# Side-chain swaps in a nanobody against an ArsR-family regulator

The target is an ArsR-family transcriptional regulator from Aquificaceae, possibly a single domain of it: MDCKELARIFYALSEPKRLCMVKLLLEREELCVCDFMRIFKESQPKISFHLKVLREAGLVTSQKRGKWNYYRLNKEAPVIPCVEKLLKDVKLEEKIQLEVKR

The starting nanobody, numbered sequentially rather than by an antibody scheme: QVQLQESGGGLVQAGGSLRLSCAASGGTSSPARMAWFRQAPGKAREFAAGINLPSGEIDYEDSVKGRFTISRDNAKNTMYLQMNSLKPEDTAVYYCAAGLLSSGGLLSTEKYYDYWGKGTQVTVSS

Predicted structure:
Amino acid sequence: MDCKELARIFYALSEPKRLCMVKLLLEREELCVCDFMRIFKESQPKISFHLKVLREAGLVTSQKRGKWNYYRLNKEAPVIPCVEKLLKDVKLEEKIQLEVKR
Amino acid sequence: QVQLQESGGGLVQAGGSLRLSCAASGGTSSPARMAWFRQAPGKAREFAAGINLPSGEIDYEDSVKGRFTISRDNAKNTMYLQMNSLKPEDTAVYYCAAGLLSSGGLLSTEKYYDYWGKGTQVTVSS
């Protein structure tokens, strides 16, 4: 991994919503675009843009099932264990927690 | 907000059939996954059958595979469990469960279900 690759990873993670998406994928293992739209109350194009940035940085992988794309963390990405540790103490906003956990 | 009401339980002889229904009402959000769990006396609650609505995937516990069929009526917001060739071992309280997210992981994972019905008793006599 070179500096350009690492910089793309940090750019992908500089956006709070994308950090929240990563944290949600740590907790739920896999989520569809539909789930993220419901959680964030955002349109499909907006959600898909953020997921594309994460995928292009190598942080997530996707698979189409039915009409929806499902996303997972890329376990082969060396940064994921570090990001998990940083996110351990981060609290999701209360309204997001209610949508995911009640 | 979402309320689940089971029906169709009862007493049946071994080899018989029952059809359970789970009607979802309340709330403005449709469930993204639905499942049946069951709890026999003195045992932990276990997964029987589940459906992921966005993906269309269906899963069954091995002990009921081929005998139970899960289905959903899209228009009525109702899930069904057709139980054929019933055995005394199928005796349990059957719970309907619903999750608001399609969420990854197995349909059998209880923590991904946000709403639960009160359960309906199924008793299979020998």
């Amino acid at each position: 991994m070179d500096c350009k690759e690492l910089a793309r990873i940090f750019y992908a993670l500089s956006e709070p919503k994308r950090l929240c998406m990563v944290k949600l994928l740590l907790e739920r293992e896999e989520l569809c675009v539909c789930d993220f739209m419901r959680i964030f109350k955002e349109s499909q194009p907006k959600i898909s843009f953020h997921l594309k940035v994460l995928r292009e940085a190598g942080l997530v992988t996707s698979q189409k099932r039915g009409k929806w794309n499902y996303y997972r963390l890329n376990k082969e990405a060396p940064v994921i264990p570090c990001v998990e540790k940083l996110l351990k103490d981060v609290k999701l906003e209360e309204k997001i927690q209610l949508e995911v956990k009640r | 907000q979402v309320q689940l009401q089971e029906s169709g339980g009862g007493l049946v002889q071994a080899g018989g059939s029952l059809r359970l229904s789970c009607a979802a009402s309340g709330g403005t959000s449709s469930p993204a996954r639905m499942a049946w769990f069951r709890q026999a006396p003195g045992k932990a609650r276990e997964f029987a059958a589940g459906i992921n609505l966005p993906s269309g995937e269906i899963d069954y516990e091995d002990s009921v595979k081929g005998r139970f069929t899960i289905s959903r009526d899209n228009a009525k917001n109702t899930m069904y469990l057709q139980m054929n060739s019933l055995k005394p071992e199928d005796t349990a309280v059957y719970y309907c469960a619903a999750g608001l997210l399609s969420s990854g992981g197995l349909l059998s994972t209880e923590k991904y279900y946000d709403y639960w019905g009160k359960g309906t008793q199924v008793t299979v006599s020998s």

All structures and binding effects described here are computed predictions, not measurements.

1. Taken alone, the Ser29→Lys/Ser102→Met variant may well bind far less tightly than the starting design, by prediction. In the original CDR1, Ser29 grazes target Arg38, while Ser102 in CDR3 hydrogen-bonds to target Asp35 and Tyr70. The variant has no reliable pose. Lysine beside arginine could be repulsive, but the two swaps are not separated here. The starting design remains the current lead.

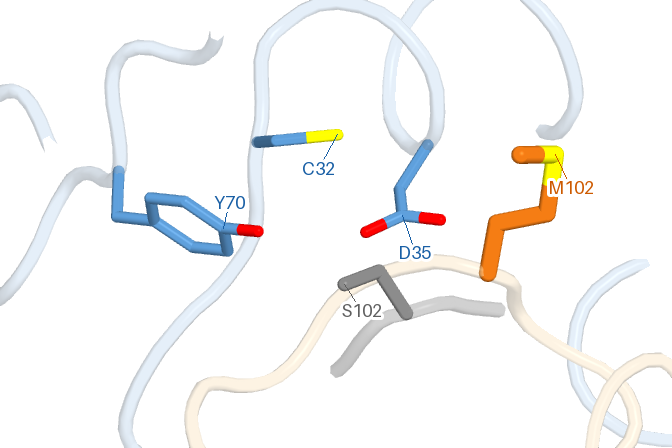
Ser102→Met near target Cys32, Asp35 and Tyr70, with the old side chain gray, the new one orange and target residues blue. Dashes in these pictures mark polar contacts in a single prediction; the text follows the consensus of the predictions, so the two can differ.

2. Binding-wise, the Gly99→Gln/Leu100→Thr/Ser103→Gly variant is predicted to be improved. In CDR3, Gln99 brushes target Arg28, and Gly103 keeps the backbone hydrogen bond to target Asp35. Position 100 trades a backbone bond to target Arg38 for packing against target Lys101 and Arg102. Binder Asp114 and Tyr115 also reach that lysine, while Ser30 and Pro54 lose contacts. A better grip on the target's C-terminal end may explain the joint gain. All three swaps carry forward.

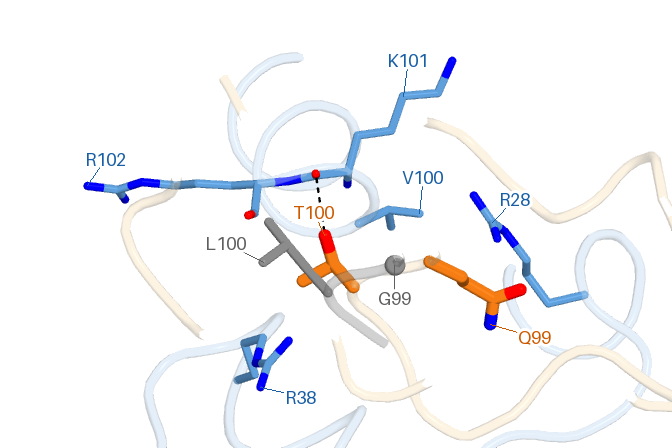
Leu100→Thr and Gly99→Gln with target Arg28, Arg38, Lys101 and Arg102.

3. Within the binder, the Glu57→Arg/Leu101→Pro change sharply decreases predicted affinity. Glu57 in CDR2 forms a salt bridge with target Arg65, and Leu101 nestles among target Arg28, Leu31, Asp35, Ile39 and Val100. No dependable pose remains. Arginine brings like charges together, while proline shortens a well-packed side chain and restricts the backbone, so either could be responsible.

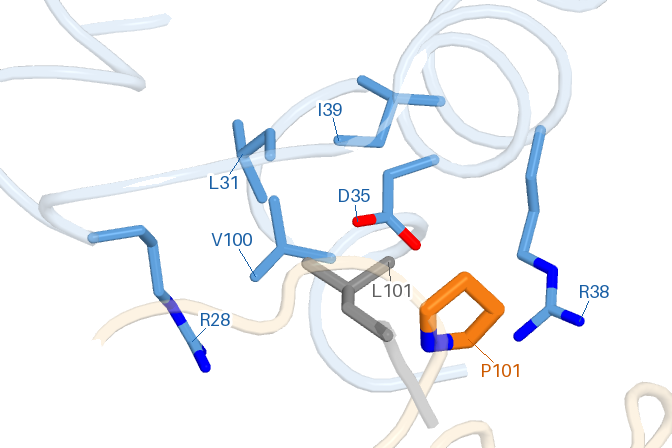
Leu101→Pro, laid onto the earlier pose, with target Arg28, Leu31, Asp35, Ile39 and Val100.

4. The swap is Leu106→Lys, and the modelled hold on the target is neither tighter nor looser. Neither side chain at this CDR3 position makes a lasting contact, which probably explains why the added charge is tolerated. Binder Gln99 gains a hydrogen bond to target Arg28 without evident benefit. The current lead stays.

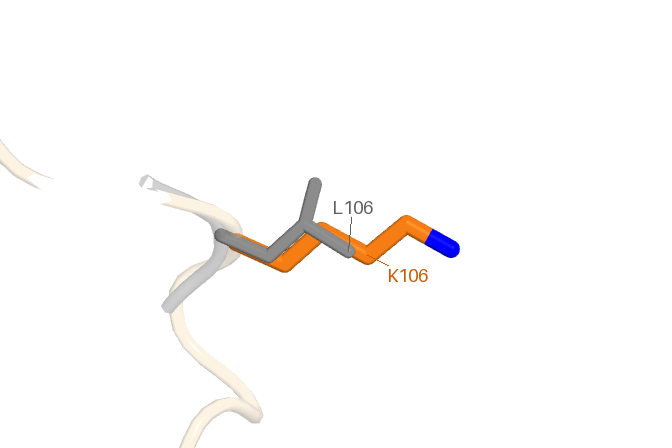
Leu106→Lys, with no target residue near enough to be drawn.

5. With Glu57→Lys/Thr100→Val/Asp114→Tyr, predicted binding worsens. Lys57 gives up the salt bridge to target Arg65, and Tyr114 replaces one to target Arg28 with a hydrogen bond. Binder Val100 packs against target Arg38 and Arg102, while Tyr115 loses its bond to the backbone of target Lys101. Removing two acids that face arginines plausibly hurts, though no swap is isolated.

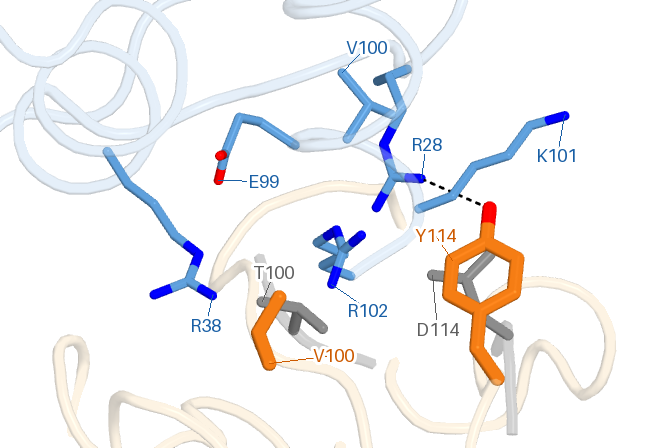
Thr100→Val and Asp114→Tyr with target Arg28, Arg38, Lys101 and Arg102.

6. Relative to the current lead, Ser55→Asn/Thr100→Pro/Leu101→Val seems to strongly disfavor the modelled complex. Ser55 in CDR2 rests against target Arg65 and Tyr70, while binder Thr100 and Leu101 supply much of CDR3's packing. The variant cannot be placed with confidence. Proline followed by a β-branched valine may distort the loop, but this is only an inference.

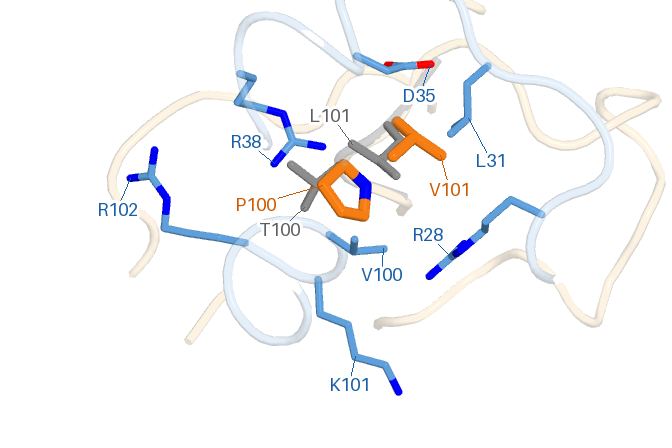
Leu101→Val and Thr100→Pro with target Arg28, Leu31, Asp35, Arg38 and Arg102.

7. The Leu101→Val/Gly105→Val variant may well bind much less tightly than the current lead, as modelled. Val101 still touches target Leu31 and Asp35 but no longer reaches Arg28, Ile39 or Val100. Val105, like the glycine, only skims the surface, and binder Tyr112 loses its packing on target Arg28 and Glu29. Valine looks too short at 101, although losing the flexible glycine may also count.

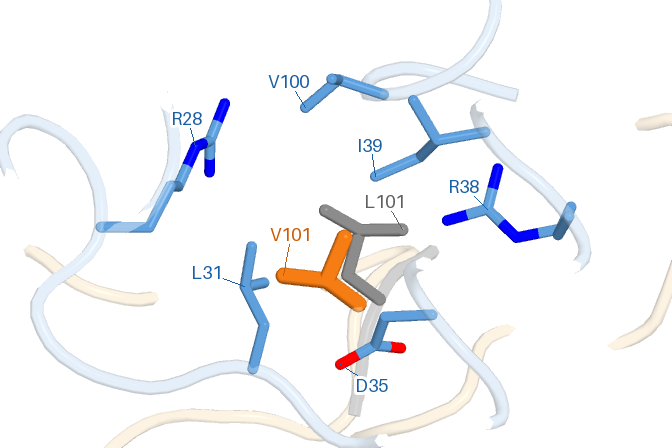
Leu101→Val with target Arg28, Leu31, Asp35, Ile39 and Val100.

8. For Ser102→Met, computed binding is improved. Methionine keeps the backbone bond to target Asp35 and exchanges serine's contacts with Tyr70 for packing on Cys32 and Cys34. Its flexible, nonpolar side chain seems to suit these cysteines well enough to outweigh the loss of CDR2 contacts, including the Glu57 salt bridge. This casts suspicion on Lys29 in variant 1, although the background differs. Met102 joins the current lead.

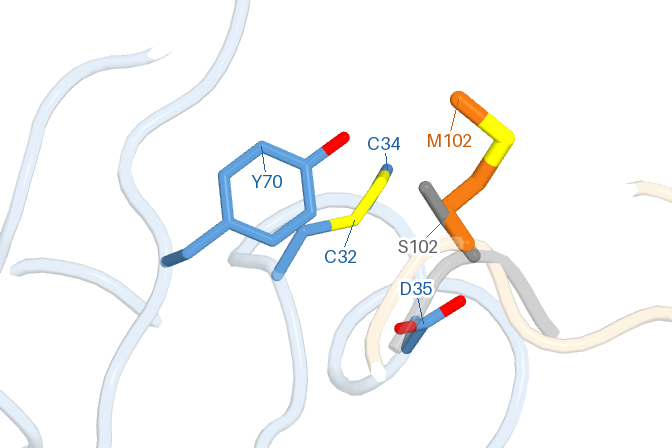
Ser102→Met with target Cys32, Cys34, Asp35 and Tyr70.

9. The Gly105→His swap greatly decreases the binder's predicted affinity. Histidine adds a hydrogen bond to target Arg72, which glycine barely approaches. Elsewhere, binder Ser29 and Thr100 each lose a bond to the target's C-terminal backbone, and Leu101 slips off target Val100. These contacts do not clearly explain so large a drop; the loop may need glycine's conformational freedom.

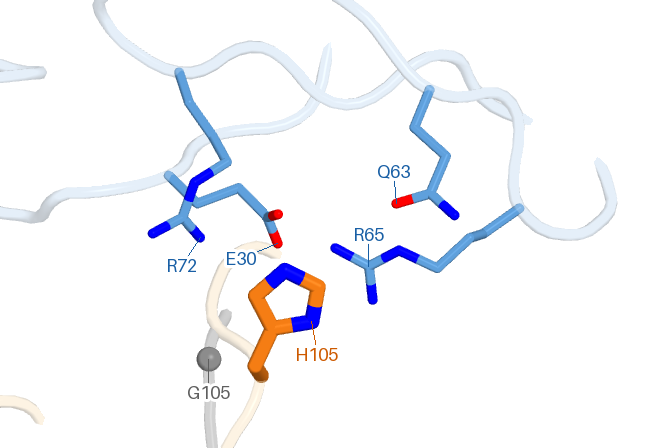
Gly105→His, with the old binder laid onto the new pose, near target Glu30, Arg65 and Arg72.

10. The swap is Tyr115→Val, and the predicted hold is far looser. Tyr115, at the end of CDR3, lies against target Lys101 and hydrogen-bonds to its backbone. With valine, no convincing pose emerges. A small branched side chain presumably cannot replace the reach and broad face of the ring.

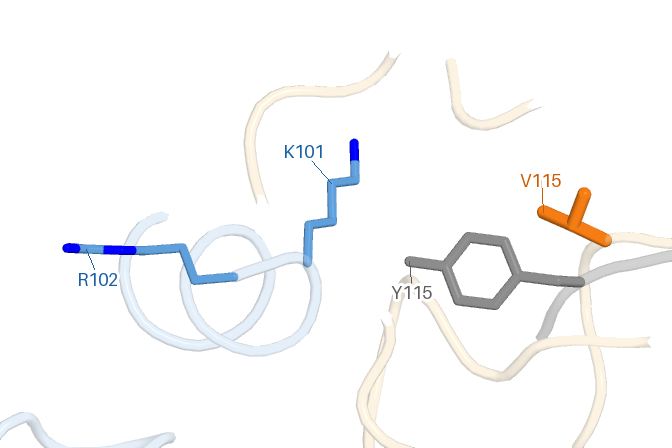
Tyr115→Val beside target Lys101 and Arg102.

11. With Thr100→Asp/Gly103→Val, modelled binding worsens greatly. In the current lead, Thr100 hydrogen-bonds to target Arg38 and to the backbone of target Lys101 and Arg102, while Gly103 bonds to target Asp35. The variant's pose is uncertain. Aspartate may fit threonine's bonding partners poorly, or valine may crowd the loop.

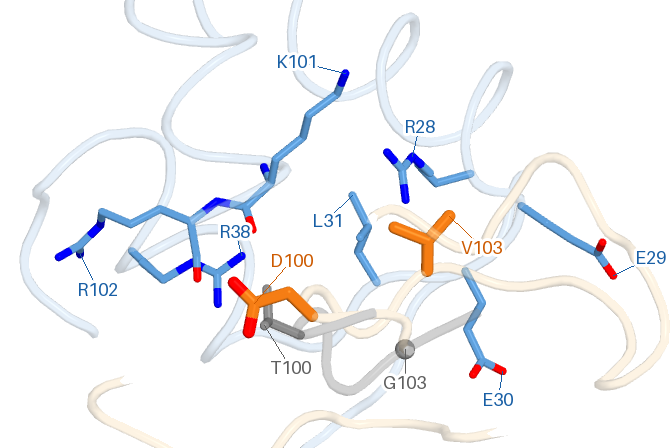
Thr100→Asp and Gly103→Val, laid onto the earlier pose, with target Glu30, Leu31, Arg38, Lys101 and Arg102.

12. Against the current lead, Thr28→Ser/Met102→Tyr/Gly104→Trp seems to heavily disfavor complex formation in the prediction. Thr28 in CDR1 contacts target Arg102, Met102 covers the target's cysteines, and Gly104 pairs backbone to backbone with target Glu30. No trustworthy pose results. Two large rings may overfill a stretch where CDR3 runs close to the target.

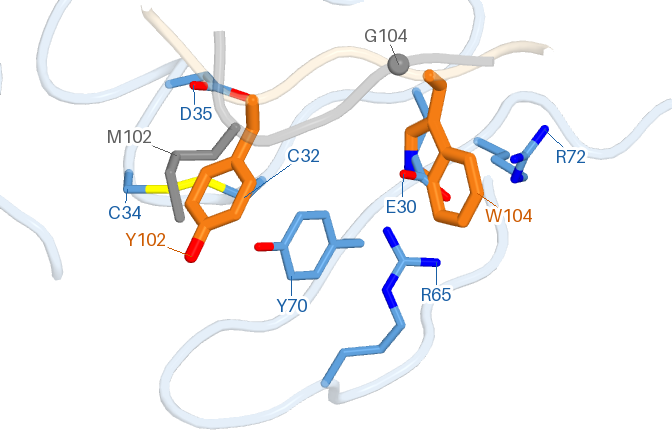
Gly104→Trp and Met102→Tyr, laid onto the earlier pose, with target Glu30, Cys32, Cys34 and Tyr70.

13. Taken alone, Thr100→Leu is expected to bind far less tightly than the current lead. Restoring the original leucine preserves packing on target Lys101 and Arg102 but removes this position's hydrogen bonds. Binder Ser29 also loses its bond to the target backbone. This single swap suggests that threonine's compact shape and hydroxyl provide something nonpolar bulk cannot.

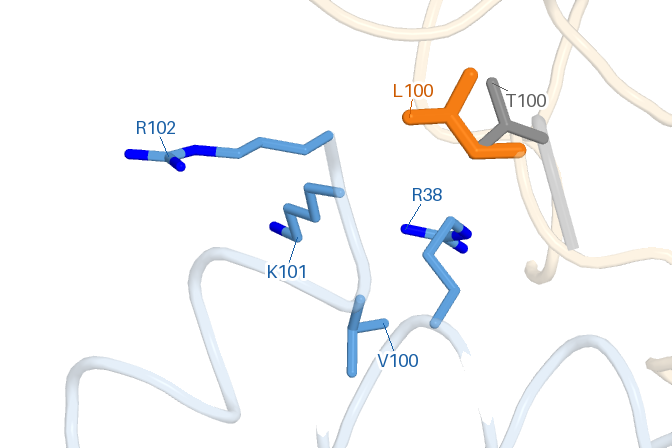
Thr100→Leu with target Arg38, Lys101 and Arg102.

14. In the Leu101→Trp variant, predicted binding is severely impaired. Tryptophan still meets target Arg28, Leu31 and Val100 but loses Asp35. Binder Thr100 loses its bond to target Arg38 and its packing on Arg102, and Tyr112 its backbone bond to target Arg28. The ring probably pushes its neighbors out of place. Read with variant 7, this suggests a leucine-sized site.

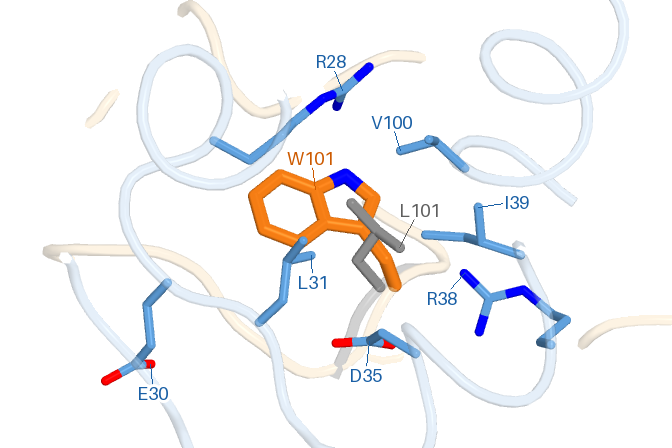
Leu101→Trp with target Arg28, Leu31, Asp35 and Val100.

15. The Thr100→Asp/Leu106→Phe change steeply decreases computed affinity. Leu106 only grazes target Glu29, whereas Thr100 is extensively hydrogen-bonded. Again there is no reliable pose. Aspartate, shared with variant 11, is the likelier cause, though never tested alone. Despite the basic residues nearby, it normally cannot donate a hydrogen bond as threonine does.

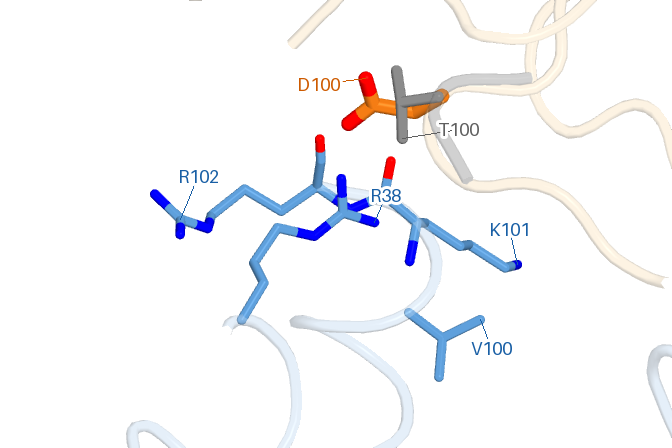
Thr100→Asp, laid onto the earlier pose, with target Arg38, Lys101 and Arg102.

16. The swaps are Arg33→His/Tyr115→Phe, and the predicted hold is about the same. Position 33 in CDR1 loses only a glancing contact with target Glu30. Phe115 loses the hydrogen bond and lightly touches target Lys101 and Arg102. Compared with valine in variant 10, this suggests the ring matters more than its hydroxyl. The peripheral contacts lost in variant 9 vanish here too, so they are poor explanations by themselves. Neither swap is kept.

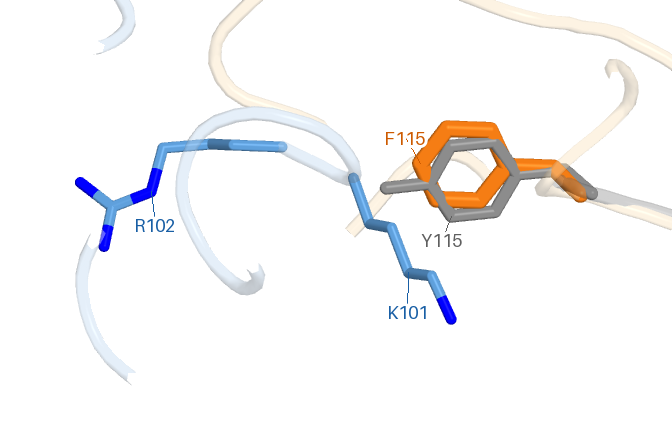
Tyr115→Phe beside target Lys101 and Arg102.

17. With Tyr112→Glu, predicted binding worsens drastically. This CDR3 tyrosine packs against target Arg28 and Glu29 and hydrogen-bonds to both. Glutamate forfeits those contacts and puts a negative charge close to Glu29. Lost packing and repulsion probably act together.

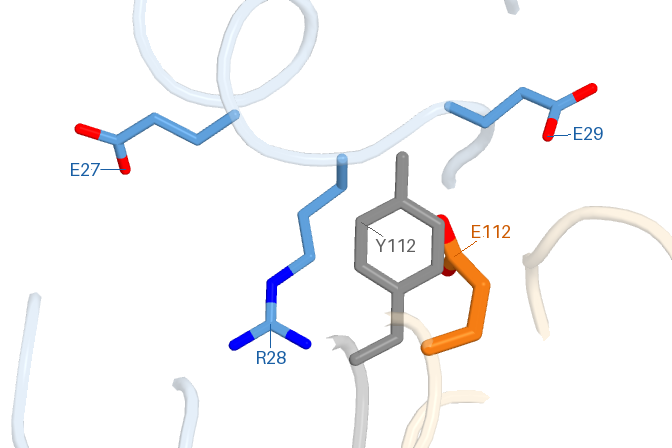
Tyr112→Glu with target Glu27, Arg28 and Glu29.

18. Relative to the current lead, Ser29→Glu/Arg33→His/Thr100→Ser seems to strongly disfavor modelled binding. Binder Glu29 loses serine's bonds to target Arg38 and Arg102 and forms no salt bridge in return. His33, tolerated in variant 16, makes no steady contact. Ser100 still bonds to both arginines but loses its packing and the bond to target Lys101. Threonine's methyl group may matter, though the swap at 29 could equally be responsible.

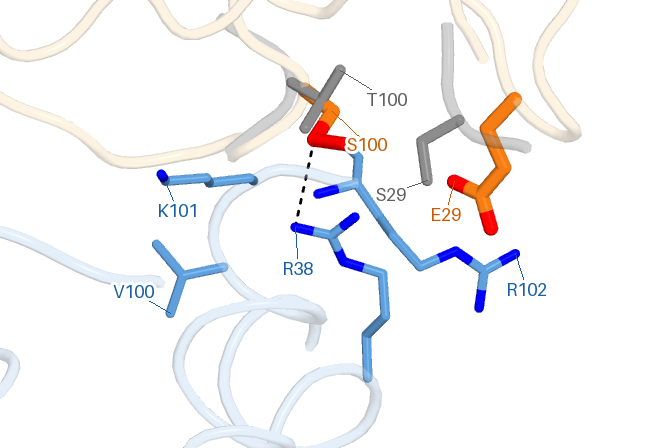
Thr100→Ser and Ser29→Glu with target Arg38, Lys101 and Arg102.

19. The Ser29→Tyr/Leu106→Lys variant may well bind more tightly than the current lead, by prediction. Tyr29 replaces serine's hydrogen bonds with packing against target Arg38 and Arg102, whose flat, charged groups suit an aromatic ring. Binder Leu101 gains contact with target Arg38 and loses Leu31. Lys106 barely reaches target Glu29 and was neutral in variant 4, so tyrosine is the likelier contributor, though not isolated. Both swaps are kept.

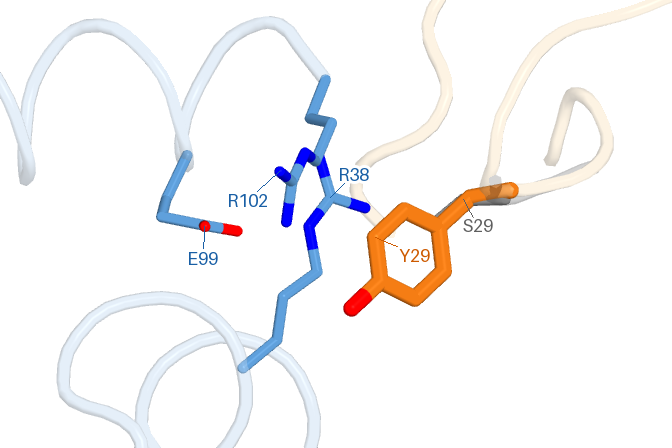
Ser29→Tyr with target Arg38, Glu99 and Arg102.

Variant 19 is the best design overall, with a confidently modelled interface and far better predicted binding than the start. It carries Ser29→Tyr/Gly99→Gln/Leu100→Thr/Ser102→Met/Ser103→Gly/Leu106→Lys.

Its sequence is: QVQLQESGGGLVQAGGSLRLSCAASGGTYSPARMAWFRQAPGKAREFAAGINLPSGEIDYEDSVKGRFTISRDNAKNTMYLQMNSLKPEDTAVYYCAAQTLMGGGKLSTEKYYDYWGKGTQVTVSS

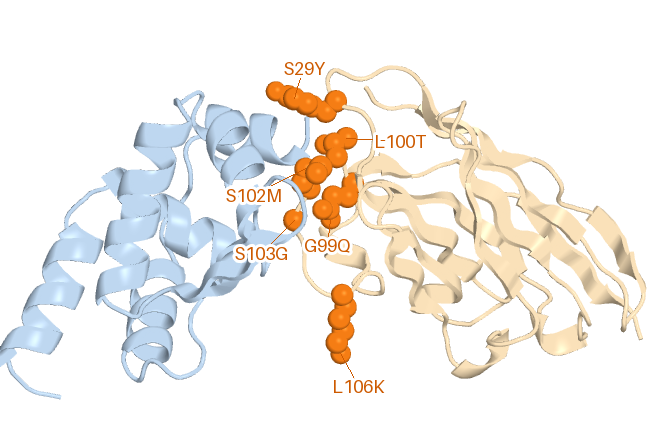
The whole final complex, with the target pale blue, the binder pale orange and side chains that differ from the start as orange spheres.

For this target, the predictions favor a closely fitted CDR3. Binder position 100 prefers threonine, which both packs and hydrogen-bonds around target Arg38 and Arg102. Position 101 prefers leucine, set among target Arg28, Asp35, Arg38, Ile39 and Val100, and position 102 prefers methionine against target Cys32 and Cys34. Glycines at 103 to 105 appear to keep the loop close, with backbone bonds from the first two to target Asp35 and Glu30.

Around this core, the predictions favor binder aromatics beside long charged target side chains: Tyr112 at Arg28 and Glu29, tyrosine or phenylalanine at 115 near Lys101, and probably Tyr29 at Arg38 and Arg102. Binder Asp114 supplies a salt bridge to target Arg28, while positions 33 and 106 look more permissive. The predictions argue against resizing Leu101, adding bulk to the glycine run, replacing Thr100, removing the ring at 115 or placing an acid at 112.